Reading a designed interface: a 66-residue minibinder against a 5'-deoxynucleotidase

The target is a 5'-deoxynucleotidase from Nitrososphaeria, a class of archaea, and the sequence used here may be only one domain of the protein. Enzymes of this kind remove the phosphate from deoxynucleoside monophosphates.

Target sequence: MGRKKKTDLTPFFQHVLRLKHVKRAGWISRAQIGNPESVADHSYSVCAISMALSDILGLNTERVMKMAILHDLPESIVGDFVPGEVTKKKKRAEENNAIETILRSIPPCIRSDYKGIWLEYLLNKTDIARLVHTVDKLEMALQARQYVSEGYPKHLLAQFLDFPKKYMMNYKHEIISQIQNALKPRRPK

The binder is a small helical protein that meets the target through its first, third and fourth helices and the loops beside them.

Starting binder sequence: DDDDDDEFLEKLAKLLEEAGKTGDKKAFKELRKFAKKDPFMDKLVKDLDDDMLKDIFKHMEKNNGN

Predicted complex (target, then binder):
Amino acid sequence: MGRKKKTDLTPFFQHVLRLKHVKRAGWISRAQIGNPESVADHSYSVCAISMALSDILGLNTERVMKMAILHDLPESIVGDFVPGEVTKKKKRAEENNAIETILRSIPPCIRSDYKGIWLEYLLNKTDIARLVHTVDKLEMALQARQYVSEGYPKHLLAQFLDFPKKYMMNYKHEIISQIQNALKPRRPK
Amino acid sequence: DDDDDDEFLEKLAKLLEEAGKTGDKKAFKELRKFAKKDPFMDKLVKDLDDDMLKDIFKHMEKNNGN
């Protein structure tokens, strides 16, 4: 019986740190932003926004936060794909191989929990998973608005500014109103 | 086009829902058999016992049934 292999957490720590150096490819390739946020910056924002919305919705916020942190961790290995660079299937396969590698350094009992969270994220059938996927898109729209406010060209950022109504269909009116208000252009002073 | 990948994940989710709803060992075996069509999903589902798979279903059921 191949009992539990003793794990070394160092590779996991290194992947977490590596994510700070992975630039968000869409900002570079589509919006000509020379020094954009990292994937780690994005993941923090997704986690923070999801945490607040999860608490409002009464979801399991611990599981929401874990899912948000894990969702882009594979990009520490595969990088952030340029939009249209690969098919969804190929992207999923490469990210799945990456998360398998990353989680190999986690103790087995915790590893199983994280694998379950990853499966739930991929299936996207729970309120937890839907929220994290929704916030992933919301955060992109909010970040694009931030770049416009910083003087970057709005016409290059237009493709990121739209937040489709379909991502809000299953939420209570209060949540929809909060999201819509956050997406409104800010008045100067 | 990625429609085949989306269809795979949709059917996997339905099989998980059916297995969790019934609790039937046969339904979990069907889920695991279907997962074998994708090498990663085969490995992932093998690493999760039936109770862990039921926990994911309970999250799905809780959100749908309130």

The site is mostly helical and chemically mixed. Target residues K88, K89, R92, K115 and K125 supply positive charge, while E100, D113, E120 and D127 supply negative charge. Between them lie greasy or aromatic residues, among them I99, W118, L119 and L123. Binder helix 1 runs along K88, R92 and L123, helix 3 lies near A93, E100 and L119, and helix 4 reaches from S112 to D127. Every structure and every ranking below is computed; nothing here has been measured at the bench, so whether any of these designs really binds is unknown.

The first variant carries three substitutions, D2E, D38A and F40L. In the starting binder, D2 on helix 1 packs against target T87 and K88 and hydrogen-bonds to the backbone of K88. D38, in the loop before helix 3, forms a salt bridge with target R92, and F40 on helix 3 packs against N96, I99 and W118. The variant ranks worse, so the starting design remains the current lead. E2 now makes only slight contact with K88, A38 has no steady partner, and L40 shifts to A93 and N97. Binder K43 also loses its salt bridge with E100, although D6 gains one with R92. Alanine cannot replace the charge of D38, which may contribute, but three changes made together cannot be told apart.

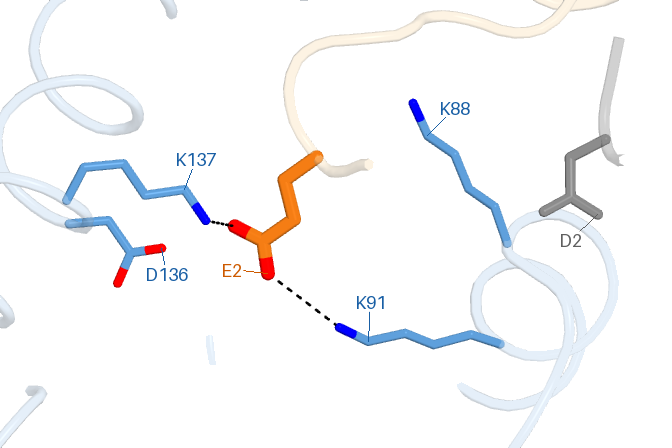
Close-up of D2E, with the old binder laid onto the new pose: old side chain gray, new one orange, and target residues K88, K91, D136 and K137 blue. In every panel, a dashed line is a polar contact in that particular model; the text counts only contacts that most of the models share.

Next comes N63A, near the end of helix 4, where N63 packs against target T126 and D127. This variant ranks level with the current lead, which stays in place. A63 keeps D127 and gives up T126. The asparagine side chain seems to add little here, since a much smaller one does as well in the model.

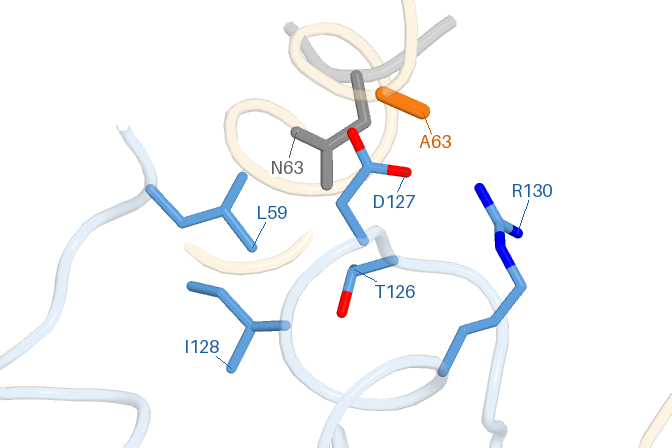
Close-up of N63A with target residues T126 and D127 among those drawn.

The substitution L48I sits in the loop between helices 3 and 4, where L48 packs against target S112, K115 and G116. It is predicted to be advantageous, and the variant becomes the current lead. I48 leaves S112 but keeps K115 and G116 and adds L119. Binder L9 also picks up L123, while F40 moves from N96, I99 and W118 to A93 and N97. Isoleucine is as greasy as leucine but differently branched, and that shape probably suits the surface around L119 better.

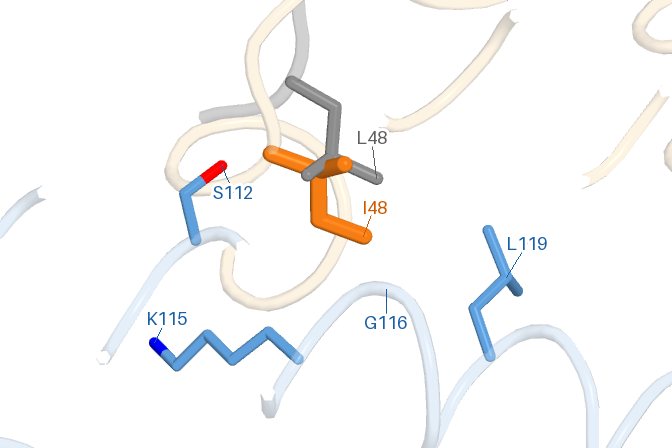
Close-up of L48I with target residues S112, K115, G116 and L119.

In D47E, the acid on helix 3 is lengthened by one carbon. D47 pairs with target K115, packs against it, lies near the like-charged E100, and makes a hydrogen bond to S112 through its own backbone. The substitution is predicted to be tolerated, with no gain, and the lead stands. E47 keeps K115 and adds a salt bridge with R104, but the backbone bond to S112 is gone and E100 is still close by. The gain and the loss may roughly cancel.

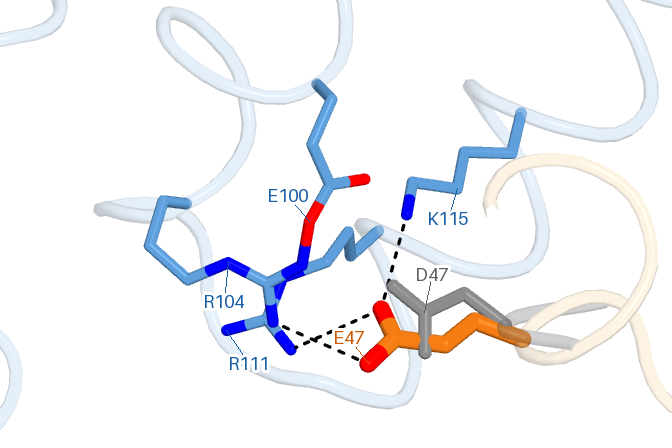
Close-up of D47E with target residues E100, R104, R111 and K115.

L44F tests a larger side chain on helix 3. L44 packs against target K115, W118 and L119. With phenylalanine there, the design ranks worse, and the current lead is unchanged. F44 reaches I99 and E100 and still touches K115 and W118, but it loses L119. The likely reason is size: the bulkier ring does not seem to fit the space that leucine fills.

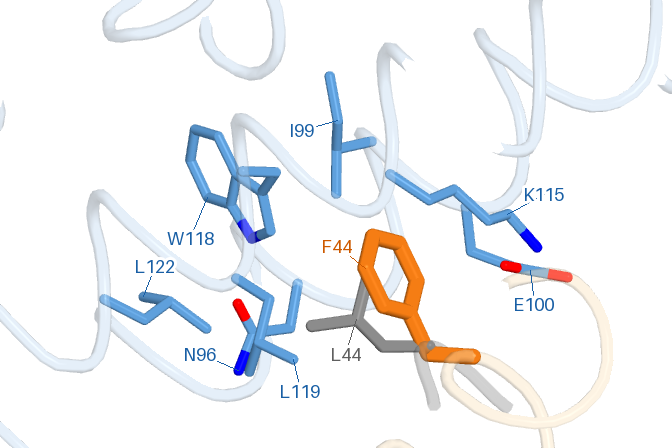
Close-up of L44F with target residues I99, E100, K115, W118 and L119 among those drawn.

At D49, in the loop before helix 4, the substitution is D49S. The contact of D49 with the target is a hydrogen bond from its backbone to S112. The variant ranks about the same, so the lead is kept. S49 makes the same backbone bond. As the side chain is not what holds S112, exchanging one small polar group for another probably matters little.

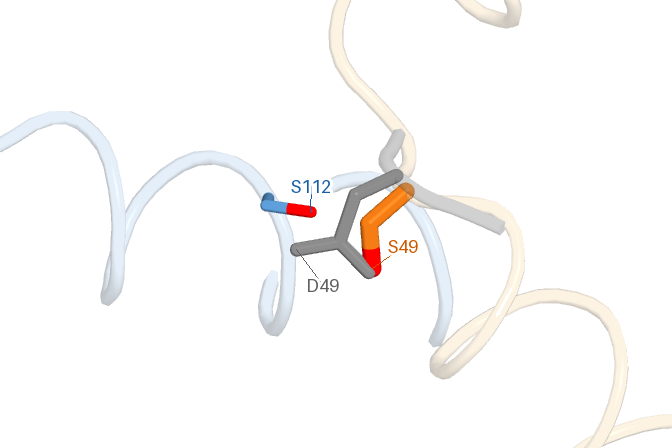
Close-up of D49S with target residue S112.

D38G returns to the loop before helix 3, this time alone. D38 forms a salt bridge with target R92. Losing it is predicted to be damaging, and the current lead stays. G38 has no steady contact with the target, even though neighbouring P39, F40 and K43 pick up A93, N96 and E100 respectively. The simplest inference is that those additions do not make up for the lost charge pair.

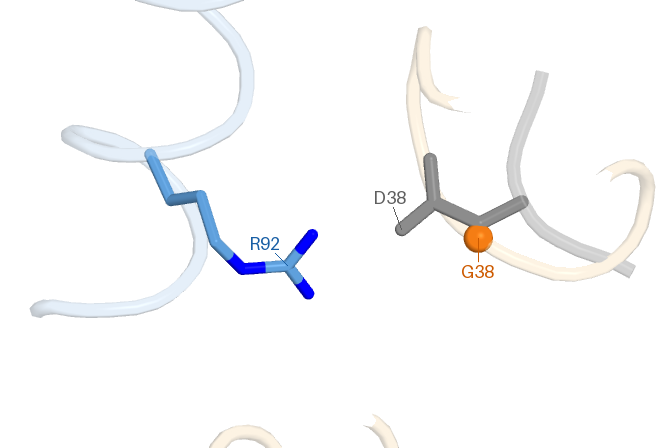
Close-up of D38G with target residue R92.

D2E also comes back by itself. In the current lead, D2 packs against target K88 and hydrogen-bonds to its backbone. Here the variant ranks level, and the lead does not change. E2 still packs against K88 but drops the hydrogen bond. Both side chains carry the negative charge that suits this lysine-rich patch, which may be why the exchange costs nothing noticeable.

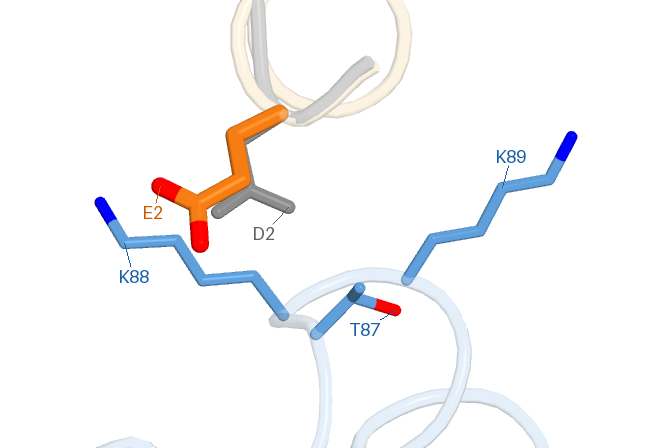
Close-up of D2E with target residues T87, K88 and K89.

A13G removes a single methyl group from helix 1. A13 packs against target L123 and K125. The variant ranks worse and is set aside. G13 has only a faint contact with L123 and none with K125. Glycine has no side chain to fill the space, so a small greasy contact has probably been lost.

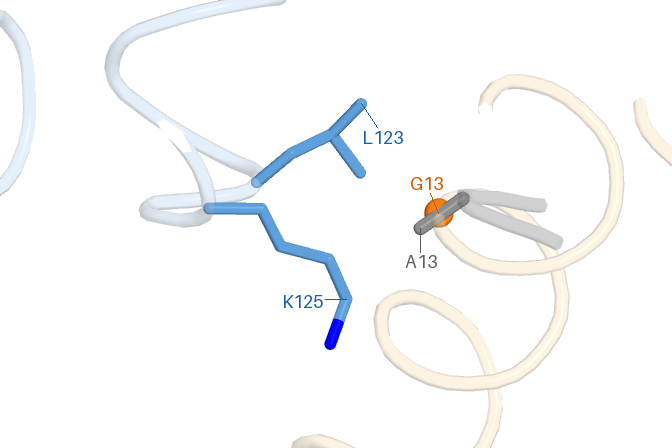
Close-up of A13G with target residues L123 and K125.

D49Y puts a large aromatic residue in the loop before helix 4, where D49 reaches S112 through its backbone. This variant ranks far worse, and the current lead remains. The model does not settle on a trustworthy placement for the binder, so there are no new contacts to interpret. Tyrosine is far larger than aspartate, and a clash at this close approach is a reasonable guess, though no more than that.

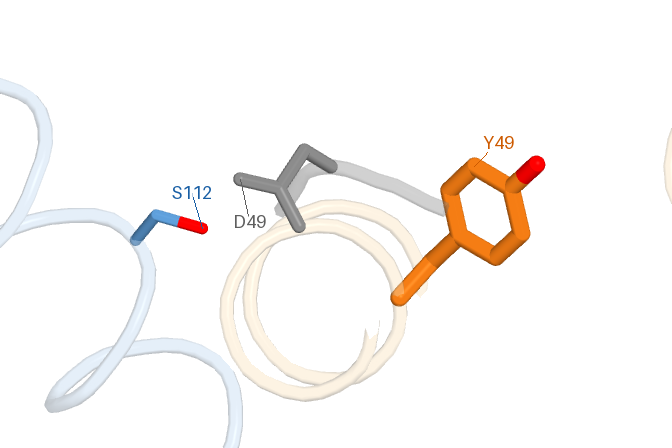
Close-up of D49Y, with the variant laid onto the earlier design's pose, and target residue S112.

M52D replaces a greasy residue with an acid near the start of helix 4. M52 packs against target S112 and D113. The variant ranks better and becomes the current lead. D52 hydrogen-bonds to S112 and to the backbone of D113, while its charge sits near that of D113. D47 loses its backbone bond to S112. The polar bonds seem to suit this polar corner better than methionine did, and to outweigh the nearby like charge.

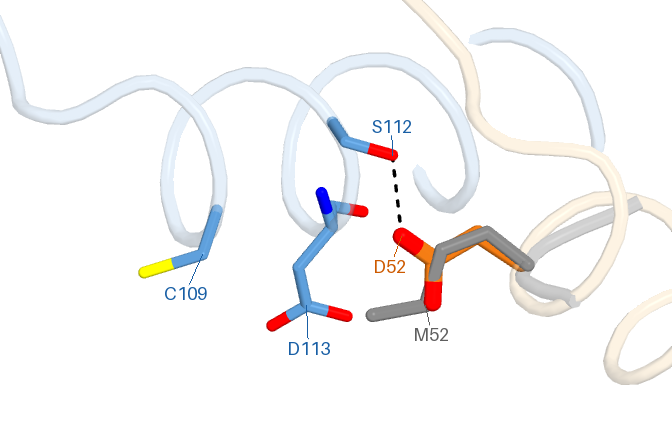
Close-up of M52D with target residues C109, S112 and D113.

F40E exchanges an aromatic side chain on helix 3 for a charged one. In the current lead, F40 packs against target A93 and N97. The result is no clear change in rank, and the lead holds. E40 keeps A93 and leaves N97; M41 gains L119, while L12 loses L123. Phenylalanine was not touching large greasy residues here, which may explain why a polar side chain is predicted to be tolerated.

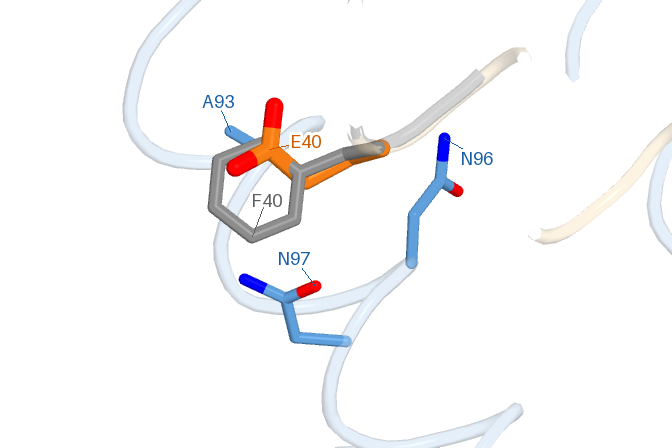
Close-up of F40E with target residues A93, N96 and N97.

I56H is on helix 4, where I56 packs against target G116, L119 and E120. The variant ranks about the same, and the current lead is retained. H56 hydrogen-bonds to D113, to that residue's backbone and to E120, and it also packs against R63, G116 and I117. In exchange, it leaves L119, and both L12 and A13 lose L123. New polar contacts probably balance lost greasy ones.

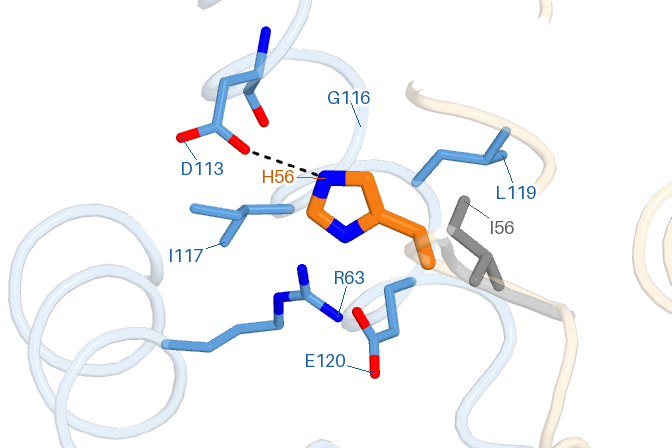
Close-up of I56H with target residues R63, D113, G116, I117, L119 and E120.

D1S changes the first residue of the chain, which has no steady contact with the target. It is predicted to be tolerated, neither helping nor hurting, so the lead is unchanged. S1 has no steady contact either, though neighbouring D2 gains a hydrogen bond to the backbone of K89. With nothing at stake at this position, a flat result is unsurprising.

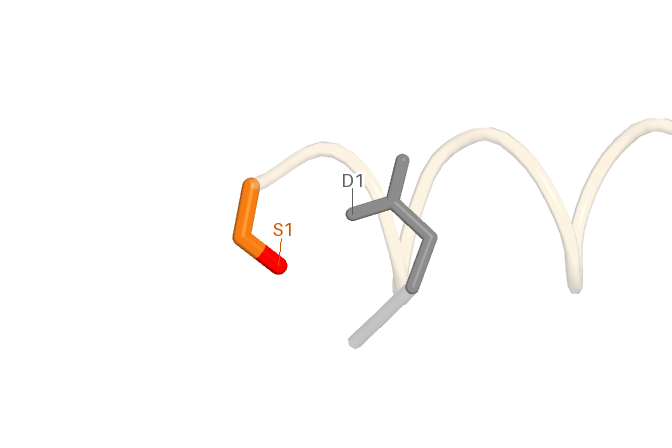
Close-up of D1S, with the old binder laid onto the new pose; no target residue is close enough to be drawn.

The next variant combines L44V, I56V and N66F. L44 packs against target K115, W118 and L119; I56 against G116, L119 and E120; and N66, at the end of the chain, only grazes D127. Together they rank level with the current lead, which stays. V44 holds W118 and gains N96, V56 holds G116 and E120, and both lose L119. F66 gains L57, D127, N170 and Y171, and K43 gains contacts with N97, E100 and K115. The new contacts may offset the trimmed ones, but the trio does not show what each change contributes.

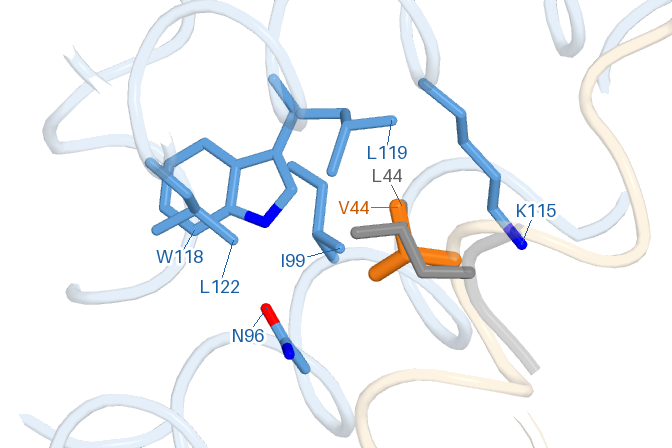
Close-up of L44V with target residues N96, K115, W118 and L119 among those drawn.

Another trio is F40E, D55K and H59E. F40 packs against target A93 and N97. On helix 4, D55 lies only at the edge of R63, while H59 hydrogen-bonds to R63 and packs against R63, T126 and I128. This variant ranks better and becomes the current lead. E40 keeps A93. K55 forms a salt bridge with D113. E59 hydrogen-bonds to N60 and adds packing against E120, despite the like charge there. N63 gains a bond to the backbone of D127, whereas D6 loses its salt bridge with K88 and M60 loses T126. The new K55 pair is a plausible source of the gain, but D55K and H59E are never tried apart, so the credit stays shared.

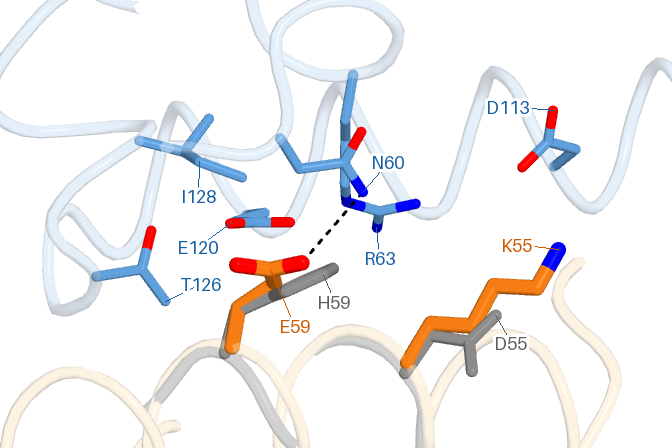
Close-up of H59E and D55K with target residues N60, R63, D113, E120, T126 and I128.

The variant D38E, D49N and I56K is built on that lead. D38 pairs with target R92, D49 bonds to S112 through its backbone, and I56 packs against G116, L119 and E120. The combination ranks far worse, and the current lead is kept. E38 still pairs with R92, and N49 keeps the backbone bond and adds one from its side chain. K56 loses L119 and sits close to the like-charged R63, while D2 loses K88 and M41 loses L119. K56 is therefore the likeliest suspect, though the contacts do not prove it or account for the size of the drop.

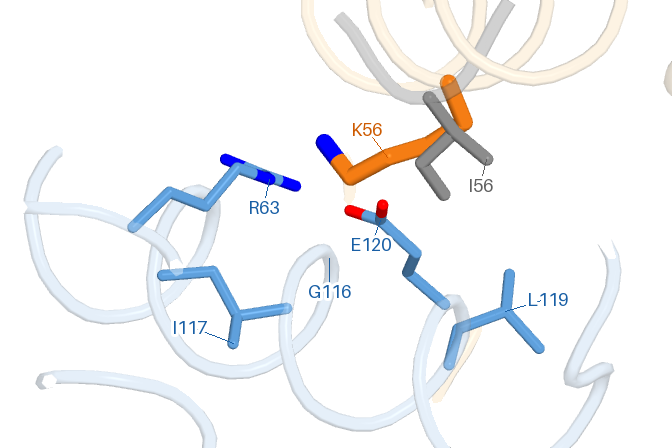
Close-up of I56K with target residues R63, G116, I117, L119 and E120.

The overall best is thus the variant that brought in F40E, D55K and H59E, on top of L48I and M52D. It is predicted to rank far better than the starting design, and its modelled interface is confident.

Final binder sequence: DDDDDDEFLEKLAKLLEEAGKTGDKKAFKELRKFAKKDPEMDKLVKDIDDDDLKKIFKEMEKNNGN

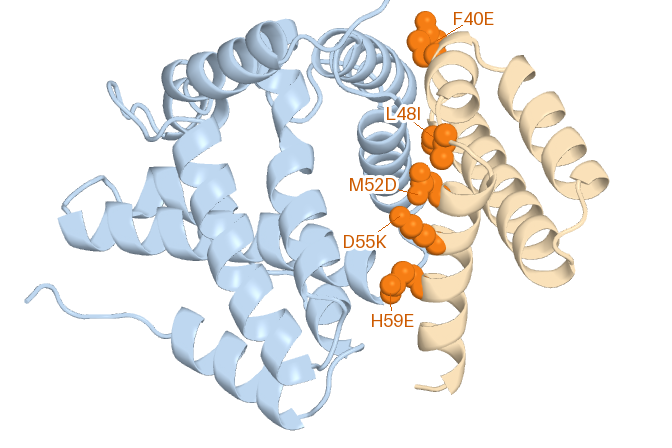
The whole final complex, target pale blue and binder pale orange, with the side chains that differ from the start shown as orange spheres.

What, then, does this target want from a binder? The predictions favor negative charge opposite its basic patch. D38 matters most clearly, since glycine there ranks worse; glutamate keeps the pair with R92, but it was tried only within a failing combination. At positions 2 and 47, either acid serves. In the greasy middle, they favor isoleucine at 48, and leucine rather than phenylalanine at 44. Position 13 needs at least alanine's methyl group. Position 56 accepts isoleucine or histidine, and valine passes in company, but lysine is a risk. Around S112 and D113, an acid at 52 that can hydrogen-bond is favored over methionine, and position 49 should stay small, with tyrosine avoided. Lysine at 55 and glutamate at 59 look promising as a pair, with their separate worth unknown. Positions 1, 40 and 63 are more forgiving: serine, glutamate and alanine respectively were each tolerated alone. The broad lesson is to match charge and size to the local surface, and to judge a substitution by its effect on the whole interface, because new contacts alone often bring no predicted gain.